Client: My target is a bacterial FkbM family methyltransferase. Where does my minibinder sit on it?

Target sequence: MTWTGWRERLGLWRSLLMYYGIPGRQSRMRRCYGQFIRHGDLCFEIGAHVGNRLRAWRTLGARVVAVEPQPLLMRTLQRRYGADPAIALVEKAVAAEPGEATLFISTRTPTVTTMSADWIARVQQHPSFQAVRWDREVSVPVTTLDALIEEYGEPGFCKIDVEGFELQVLQGLSRPLAALSFEYIPATIAMALSCIDRLEALGRYEYNLAPGETHRLQFDRWRTPDDMRDVLTALREGSGDVYARLRH

Starting binder: DPFKEFIDYFYEKADEVEAKFEEGEEKYLKEFAAWRGADPEKTTVDSVFDYEIDDFLDSYDEFLDENGQ

In silico complex, binder last:
């Protein structure tokens, strides 16, 4: 219907304003990701969303596979980055198995779009999600990290930001990656703990944390899996990103 | 703060665009086409948001360049 069409596009535009409106974010992202990304490295962005990380990573000289299942977001990514030969844009979701899945879209708040009905149920109990509605569904194709690696090569860094499906993304990976990150949210901290368990089944990792949109690793010494589980379990508020790198 | 003023300007534009669509989509698309000097038969909801999003992102890139980022 026509009214739902423009509301979804307005929601995208407001999301861009929110992400881009964070002062100094581009320089902070370059400083943080520059610790993992060298010129010419292959990187995966799982959940590319509005693409402002693509700007930072391309400035660092990365080759990027950017994966985003939402057609409206992919339209913007194609307009901005579709002519860049160092970027591959993949309009699929990523999970444990290939196939198709339902994507639950919030047309007014597309940043919280998810494949997880269980995640929706959990976050809606939190006051900060009280006004959020998931009011549209779309069937999307699903791939795996293993399949992406087979097609594009092994990334030196992989960022996972898929709103409640981070564990399932890692379940589709059968070998350790050198470095990666995934989002944590206090309301669903058990999933972040399960992501650590999955990574430890794949290899020996050490961990760090960047709270909120700071893009600043909190610990000078990288933490053991048990130390990071303790840090995450003690959190009361605030989301952020867990960073993991293979130990020698 | 110049960056806050820059961002607030585009939030204000988003509110104005919302109000225009609330008043009437077909009416606003005709107004937009006339303002752009575009063919109203080829002007859609996507025409508006492609323009507004690209204008914001291009302006953002210019702002970063002017401030050494």

Consultant: The binder's first and third helices lie against a mostly helical site, where the target presents Trp6, Leu10, Trp13, Leu16, Leu17 and Tyr20 alongside several arginines. All structures and binding effects here are computed predictions, not laboratory measurements.

Client: What does Phe56Ile do? The binder's phenylalanine rests against target Leu16, Leu17 and Tyr20.

Consultant: This candidate is predicted to bind far worse than the starting design, our template. Isoleucine touches target Trp13 instead, and binder Tyr11 loses its hydrogen bond to the backbone of target Met18. The smaller side chain probably cannot span the ring's patch.

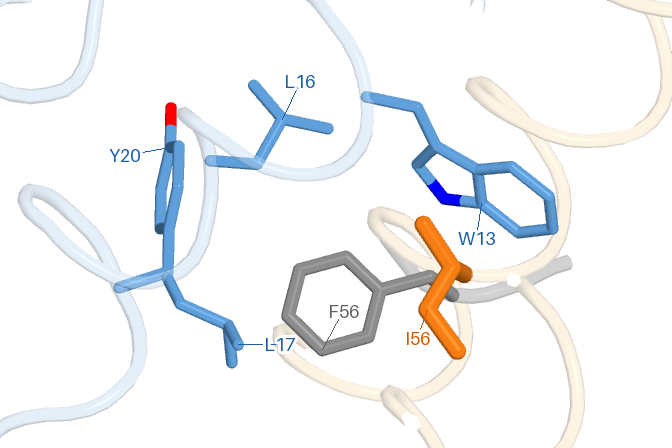
Phe56Ile, with the old side chain gray, the new one orange, and target Trp13, Leu16, Leu17 and Tyr20 blue. In every panel, a dashed line is a polar contact in that particular model; a bond that most other predictions lack is treated as absent in the text.

Client: And Glu22Val + Phe56Val? That also changes binder Glu22, which touches target Trp6 and pairs with Arg7.

Consultant: The pair is expected to reduce affinity sharply. Val22 keeps target Trp6 without the salt bridge, while Val56 meets Trp13 and Leu17 but misses Leu16 and Tyr20. Losing the ring again looks costly, though either replacement could contribute.

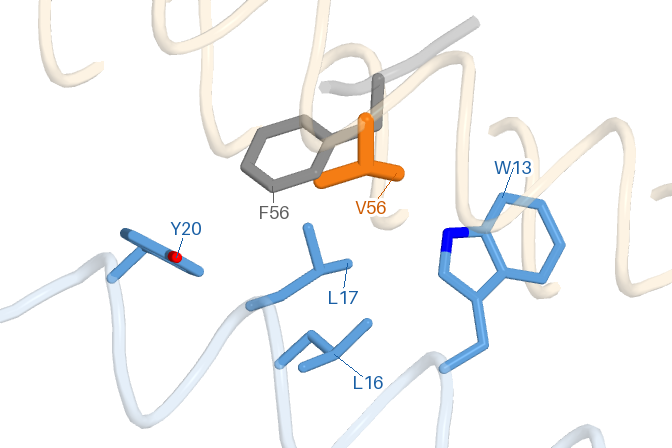
Phe56Val with target Trp13, Leu16, Leu17 and Tyr20.

Client: How about Glu18Tyr + Asp54Glu? Binder Glu18 contacts target Trp6, Leu10 and Arg14; Asp54 forms a salt bridge with target Arg79.

Consultant: Much worse binding is predicted. The binder cannot be placed reliably, so there are no new contacts to show which replacement is responsible.

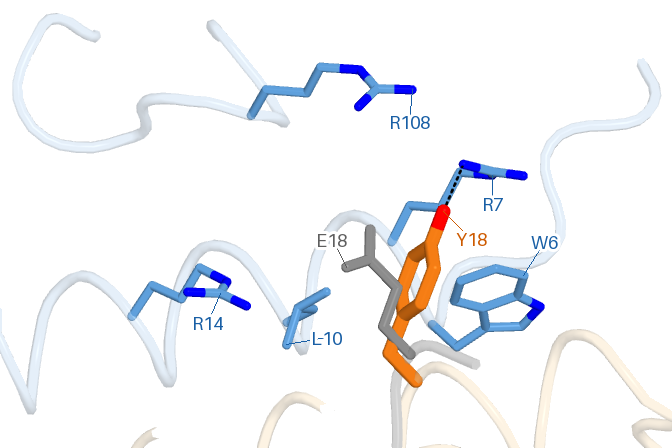
Glu18Tyr with target Trp6, Leu10 and Arg14.

Client: What about Phe21Asn + Glu25Arg? Binder Phe21 leans on target Trp6, which Glu25, in the second helix, only grazes.

Consultant: This candidate is predicted to bind far worse, and its position on the target is uncertain. Removing hydrophobic cover from target Trp6 could hurt, as could adding positive charge near an arginine-rich site.

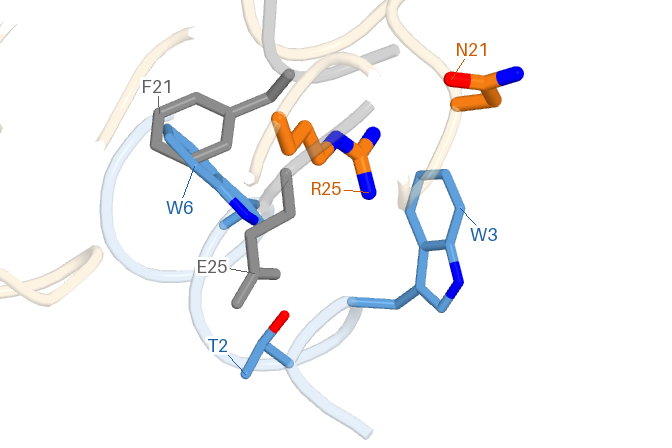
Phe21Asn + Glu25Arg with target Thr2, Trp3 and Trp6.

Client: And Ala14Leu? This alanine in the binder's first helix touches target Trp13.

Consultant: That is expected to enhance affinity, and the candidate becomes the template. Leucine reaches target Leu10, Arg14 and Leu17 as well as Trp13. It probably fills space that alanine leaves open, outweighing a lost salt bridge between binder Asp15 and target Arg14.

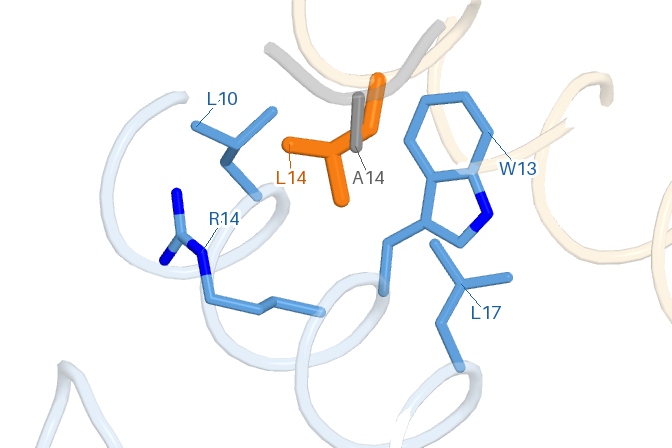
Ala14Leu with target Leu10, Trp13, Arg14 and Leu17.

Client: What happens with Ile53Asp? The template's isoleucine sits against target Leu12, Trp13 and Leu16.

Consultant: Predicted binding is much worse, with no dependable arrangement of the complex. The likely cause is the cost of stripping water from a carboxylate to bury it among hydrophobic side chains.

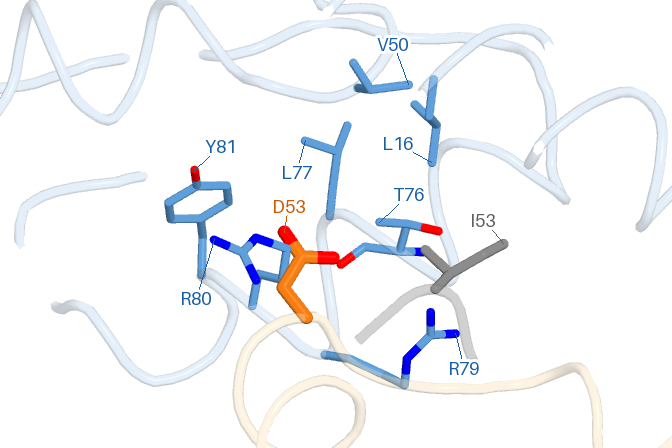
Ile53Asp, laid onto the earlier design's pose, with target Leu16, Thr76, Arg79 and Arg80.

Client: How does Phe21Tyr + Asp46Ile fare? Binder Phe21 contacts target Trp6, and Asp46 pairs with target Arg9 and Arg75.

Consultant: Expected affinity is about the same, so the template stays. Tyr21 makes no consistent contact, while Ile46 lies against target Gly5, Trp6 and Arg9. Binder Asp50 picks up a salt bridge to Arg9, so gains may offset losses.

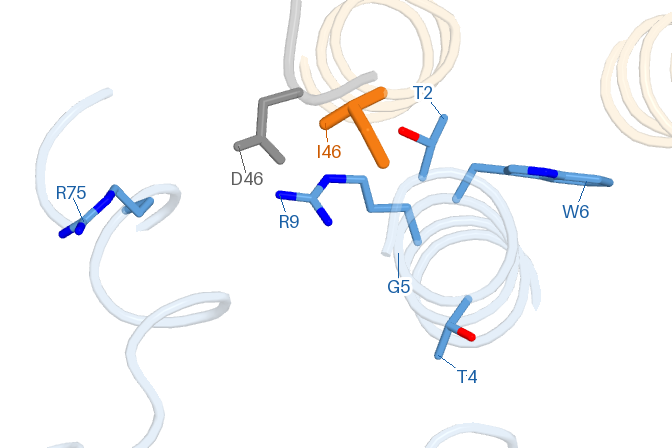
Asp46Ile with target Gly5, Trp6, Arg9 and Arg75.

Client: And Asp61Thr + Leu64Phe? Binder Asp61 bridges target Arg55 and Arg80; Leu64 touches target Gln26 and Arg55.

Consultant: Together they are expected to reduce affinity. Thr61 still touches target Arg55, and Phe64 meets Pro23 instead of leucine's partners. The missing salt bridges are a plausible cause, but the two effects cannot be separated.

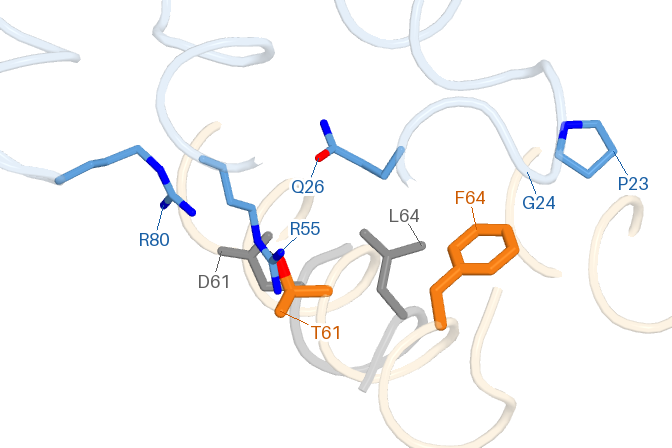
Asp61Thr + Leu64Phe with target Pro23, Gln26, Arg55 and Arg80.

Client: What about Glu52Asp? The binder's glutamate lies against target Trp13.

Consultant: It is predicted to bind far worse, and no reliable placement emerges. The charge is unchanged, so perhaps aspartate is too short to cover the tryptophan, or supports the helix less well.

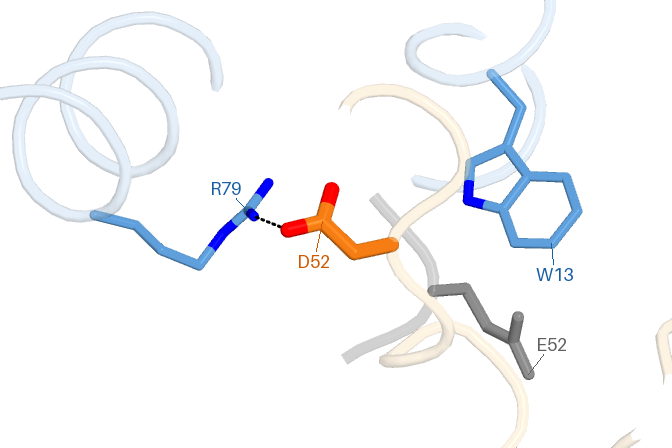
Glu52Asp with target Trp13 and Arg79.

Client: And Leu57Pro? This leucine in the binder's third helix contacts target Tyr20 and Arg80.

Consultant: A large reduction in affinity is expected. Proline keeps target Arg80 but trades Tyr20 for Trp13, while the binder's first helix loses contacts with both target tryptophans. Proline cannot donate a backbone hydrogen bond, so it may distort its helix and shift the interface.

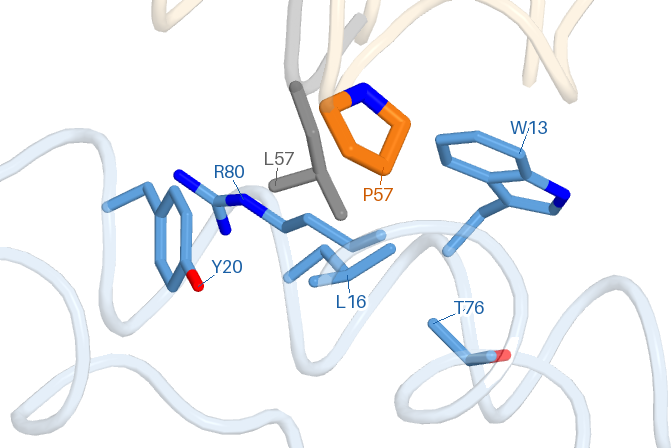
Leu57Pro with target Trp13, Tyr20 and Arg80.

Client: What does Glu25Ile + Asp50Ser do? Binder Glu25 skims target Trp6, and Asp50 pairs with target Arg75 and Arg79.

Consultant: Predicted binding is essentially unchanged, and neither replacement is kept. Ile25 settles onto target Trp6, Ser50 only brushes Arg9, and binder Asp58 switches from target Arg80 to Arg79. The added packing may compensate for the lost salt bridges.

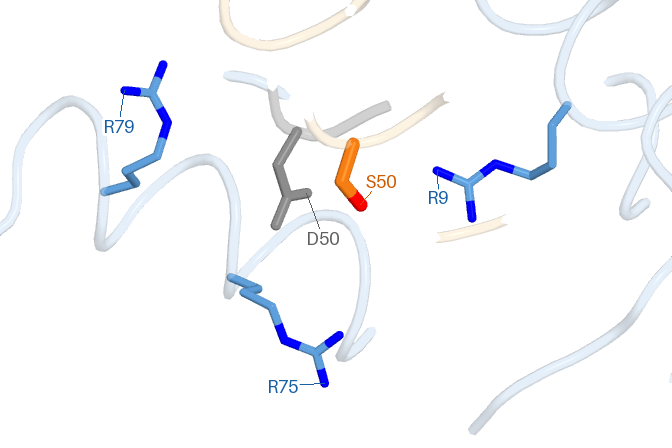
Asp50Ser with target Arg9, Arg75 and Arg79.

Client: How about Ile7Glu + Phe49Trp? Binder Ile7 touches target Gly21; Phe49 sits among target Trp6, Arg9, Leu10 and Trp13.

Consultant: This candidate is predicted to bind much worse, with no trustworthy bound structure. Tryptophan may crowd the phenylalanine's niche, or glutamate may suit the isoleucine's spot poorly.

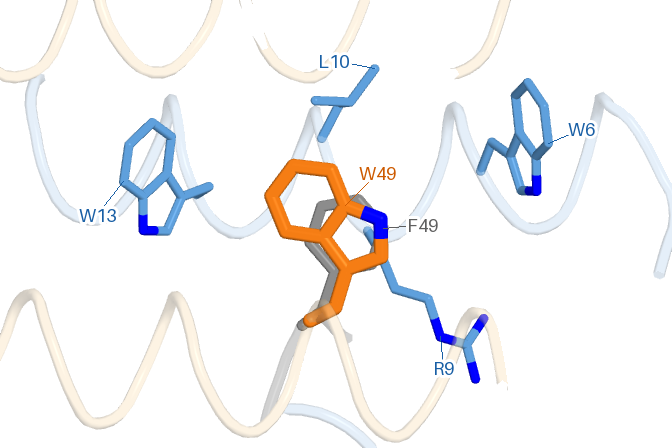
Phe49Trp with target Trp6, Arg9, Leu10 and Trp13.

Client: And Lys13Leu + Asp54Tyr? Binder Lys13 rests on target Trp13, while Asp54 pairs with target Arg79.

Consultant: These are expected to reduce affinity greatly. Leu13 keeps the tryptophan contact, and Tyr54 touches target Thr76 and Arg79 without a salt bridge. Binder Asp50 and Asp58 also lose their bridges to target Arg75 and Arg80, respectively. That suggests a disturbed charge network, though Leu13 may contribute.

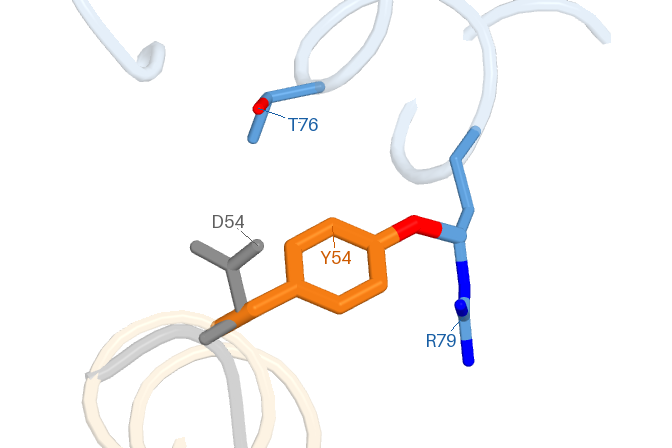
Asp54Tyr, with the old binder laid onto the new pose, beside target Thr76 and Arg79.

Client: What about Lys13Trp alone, at that same contact with target Trp13?

Consultant: Worse binding is predicted. The binder's new tryptophan still touches the target's Trp13, so the contacts do not explain the decline.

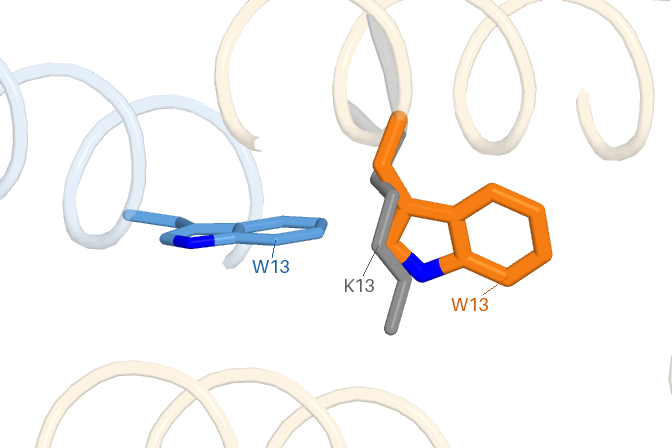
Binder Lys13Trp with target Trp13.

Client: How does Phe10Tyr + Glu52Tyr fare? Binder Phe10 contacts target Leu17, and Glu52 contacts target Trp13.

Consultant: This candidate is predicted to bind better and becomes the template. Each tyrosine keeps its predecessor's partner. A ring at binder position 52 may cover target Trp13 more fully, which would fit the shorter aspartate's poor result, but neither replacement can be credited alone.

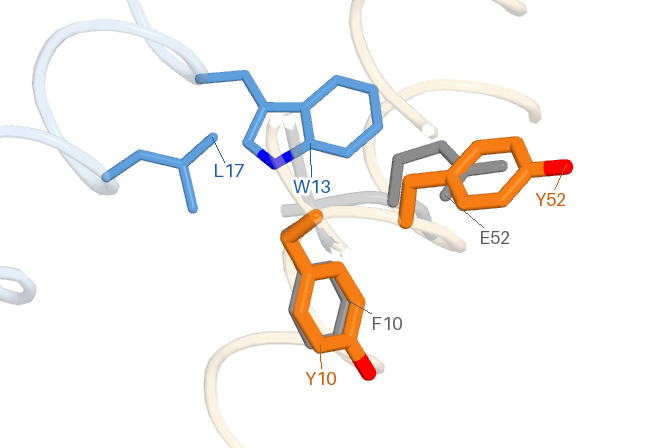
Phe10Tyr + Glu52Tyr with target Trp13 and Leu17.

Client: And Asp54Trp? The template's aspartate forms a salt bridge with target Arg79.

Consultant: That is expected to reduce affinity steeply. Tryptophan lies against target Arg79 and Arg80, but the salt bridge disappears, and binder Leu57 and Asp58 lose their packing and pairing with Arg80. New bridges from binder Glu18 to target Arg14 and Arg108 apparently cannot compensate. A short, acidic side chain probably fits best here.

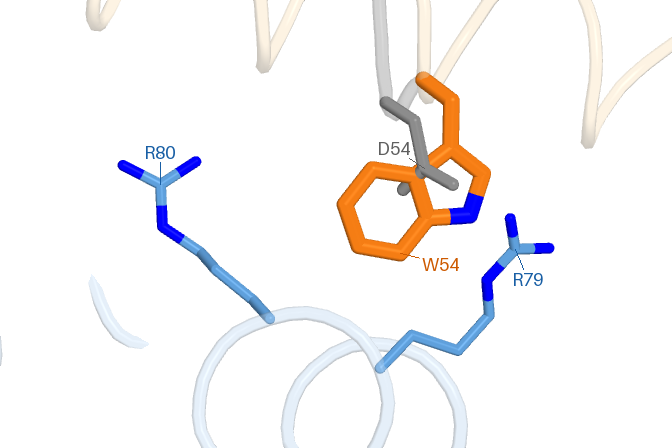
Asp54Trp with target Arg79 and Arg80.

Client: Which design comes out best overall?

Consultant: The one carrying Phe10Tyr + Ala14Leu + Glu52Tyr. It is predicted to bind far better than the starting design, with a confidently modelled interface.

Final binder: DPFKEFIDYYYEKLDEVEAKFEEGEEKYLKEFAAWRGADPEKTTVDSVFDYYIDDFLDSYDEFLDENGQ

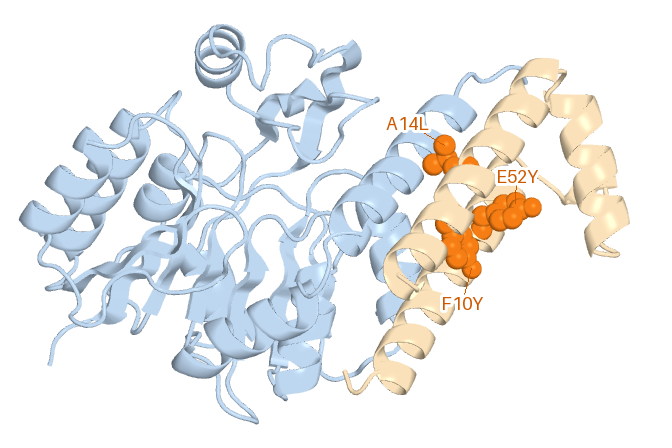
The final complex, with the target pale blue, the binder pale orange, and Phe10Tyr, Ala14Leu and Glu52Tyr as orange spheres.

Client: So what does this target want from a binder?

Consultant: The predictions favor close hydrophobic cover along the target helix from Trp6 to Tyr20. On the binder, that means leucine at 14, a nonpolar residue such as isoleucine at 53, and an aromatic ring at 56. Tyrosines at 10 and 52 are favored as a pair. Phe49 also looks worth keeping, though that evidence comes from a double replacement.

Beside this core, they favor acidic binder residues facing target Arg55, Arg79 and Arg80, especially Asp54 and probably Asp61. Binder Asp46 and Asp50 seem more negotiable, at least in the combinations seen.

They disfavor charge at binder position 53, proline at 57, shortening at 52 or 56, and bulky rings at 13 or 54. Extra size appears useful where it fills a hydrophobic gap, but not where it disrupts the salt bridges to target Arg79 and Arg80.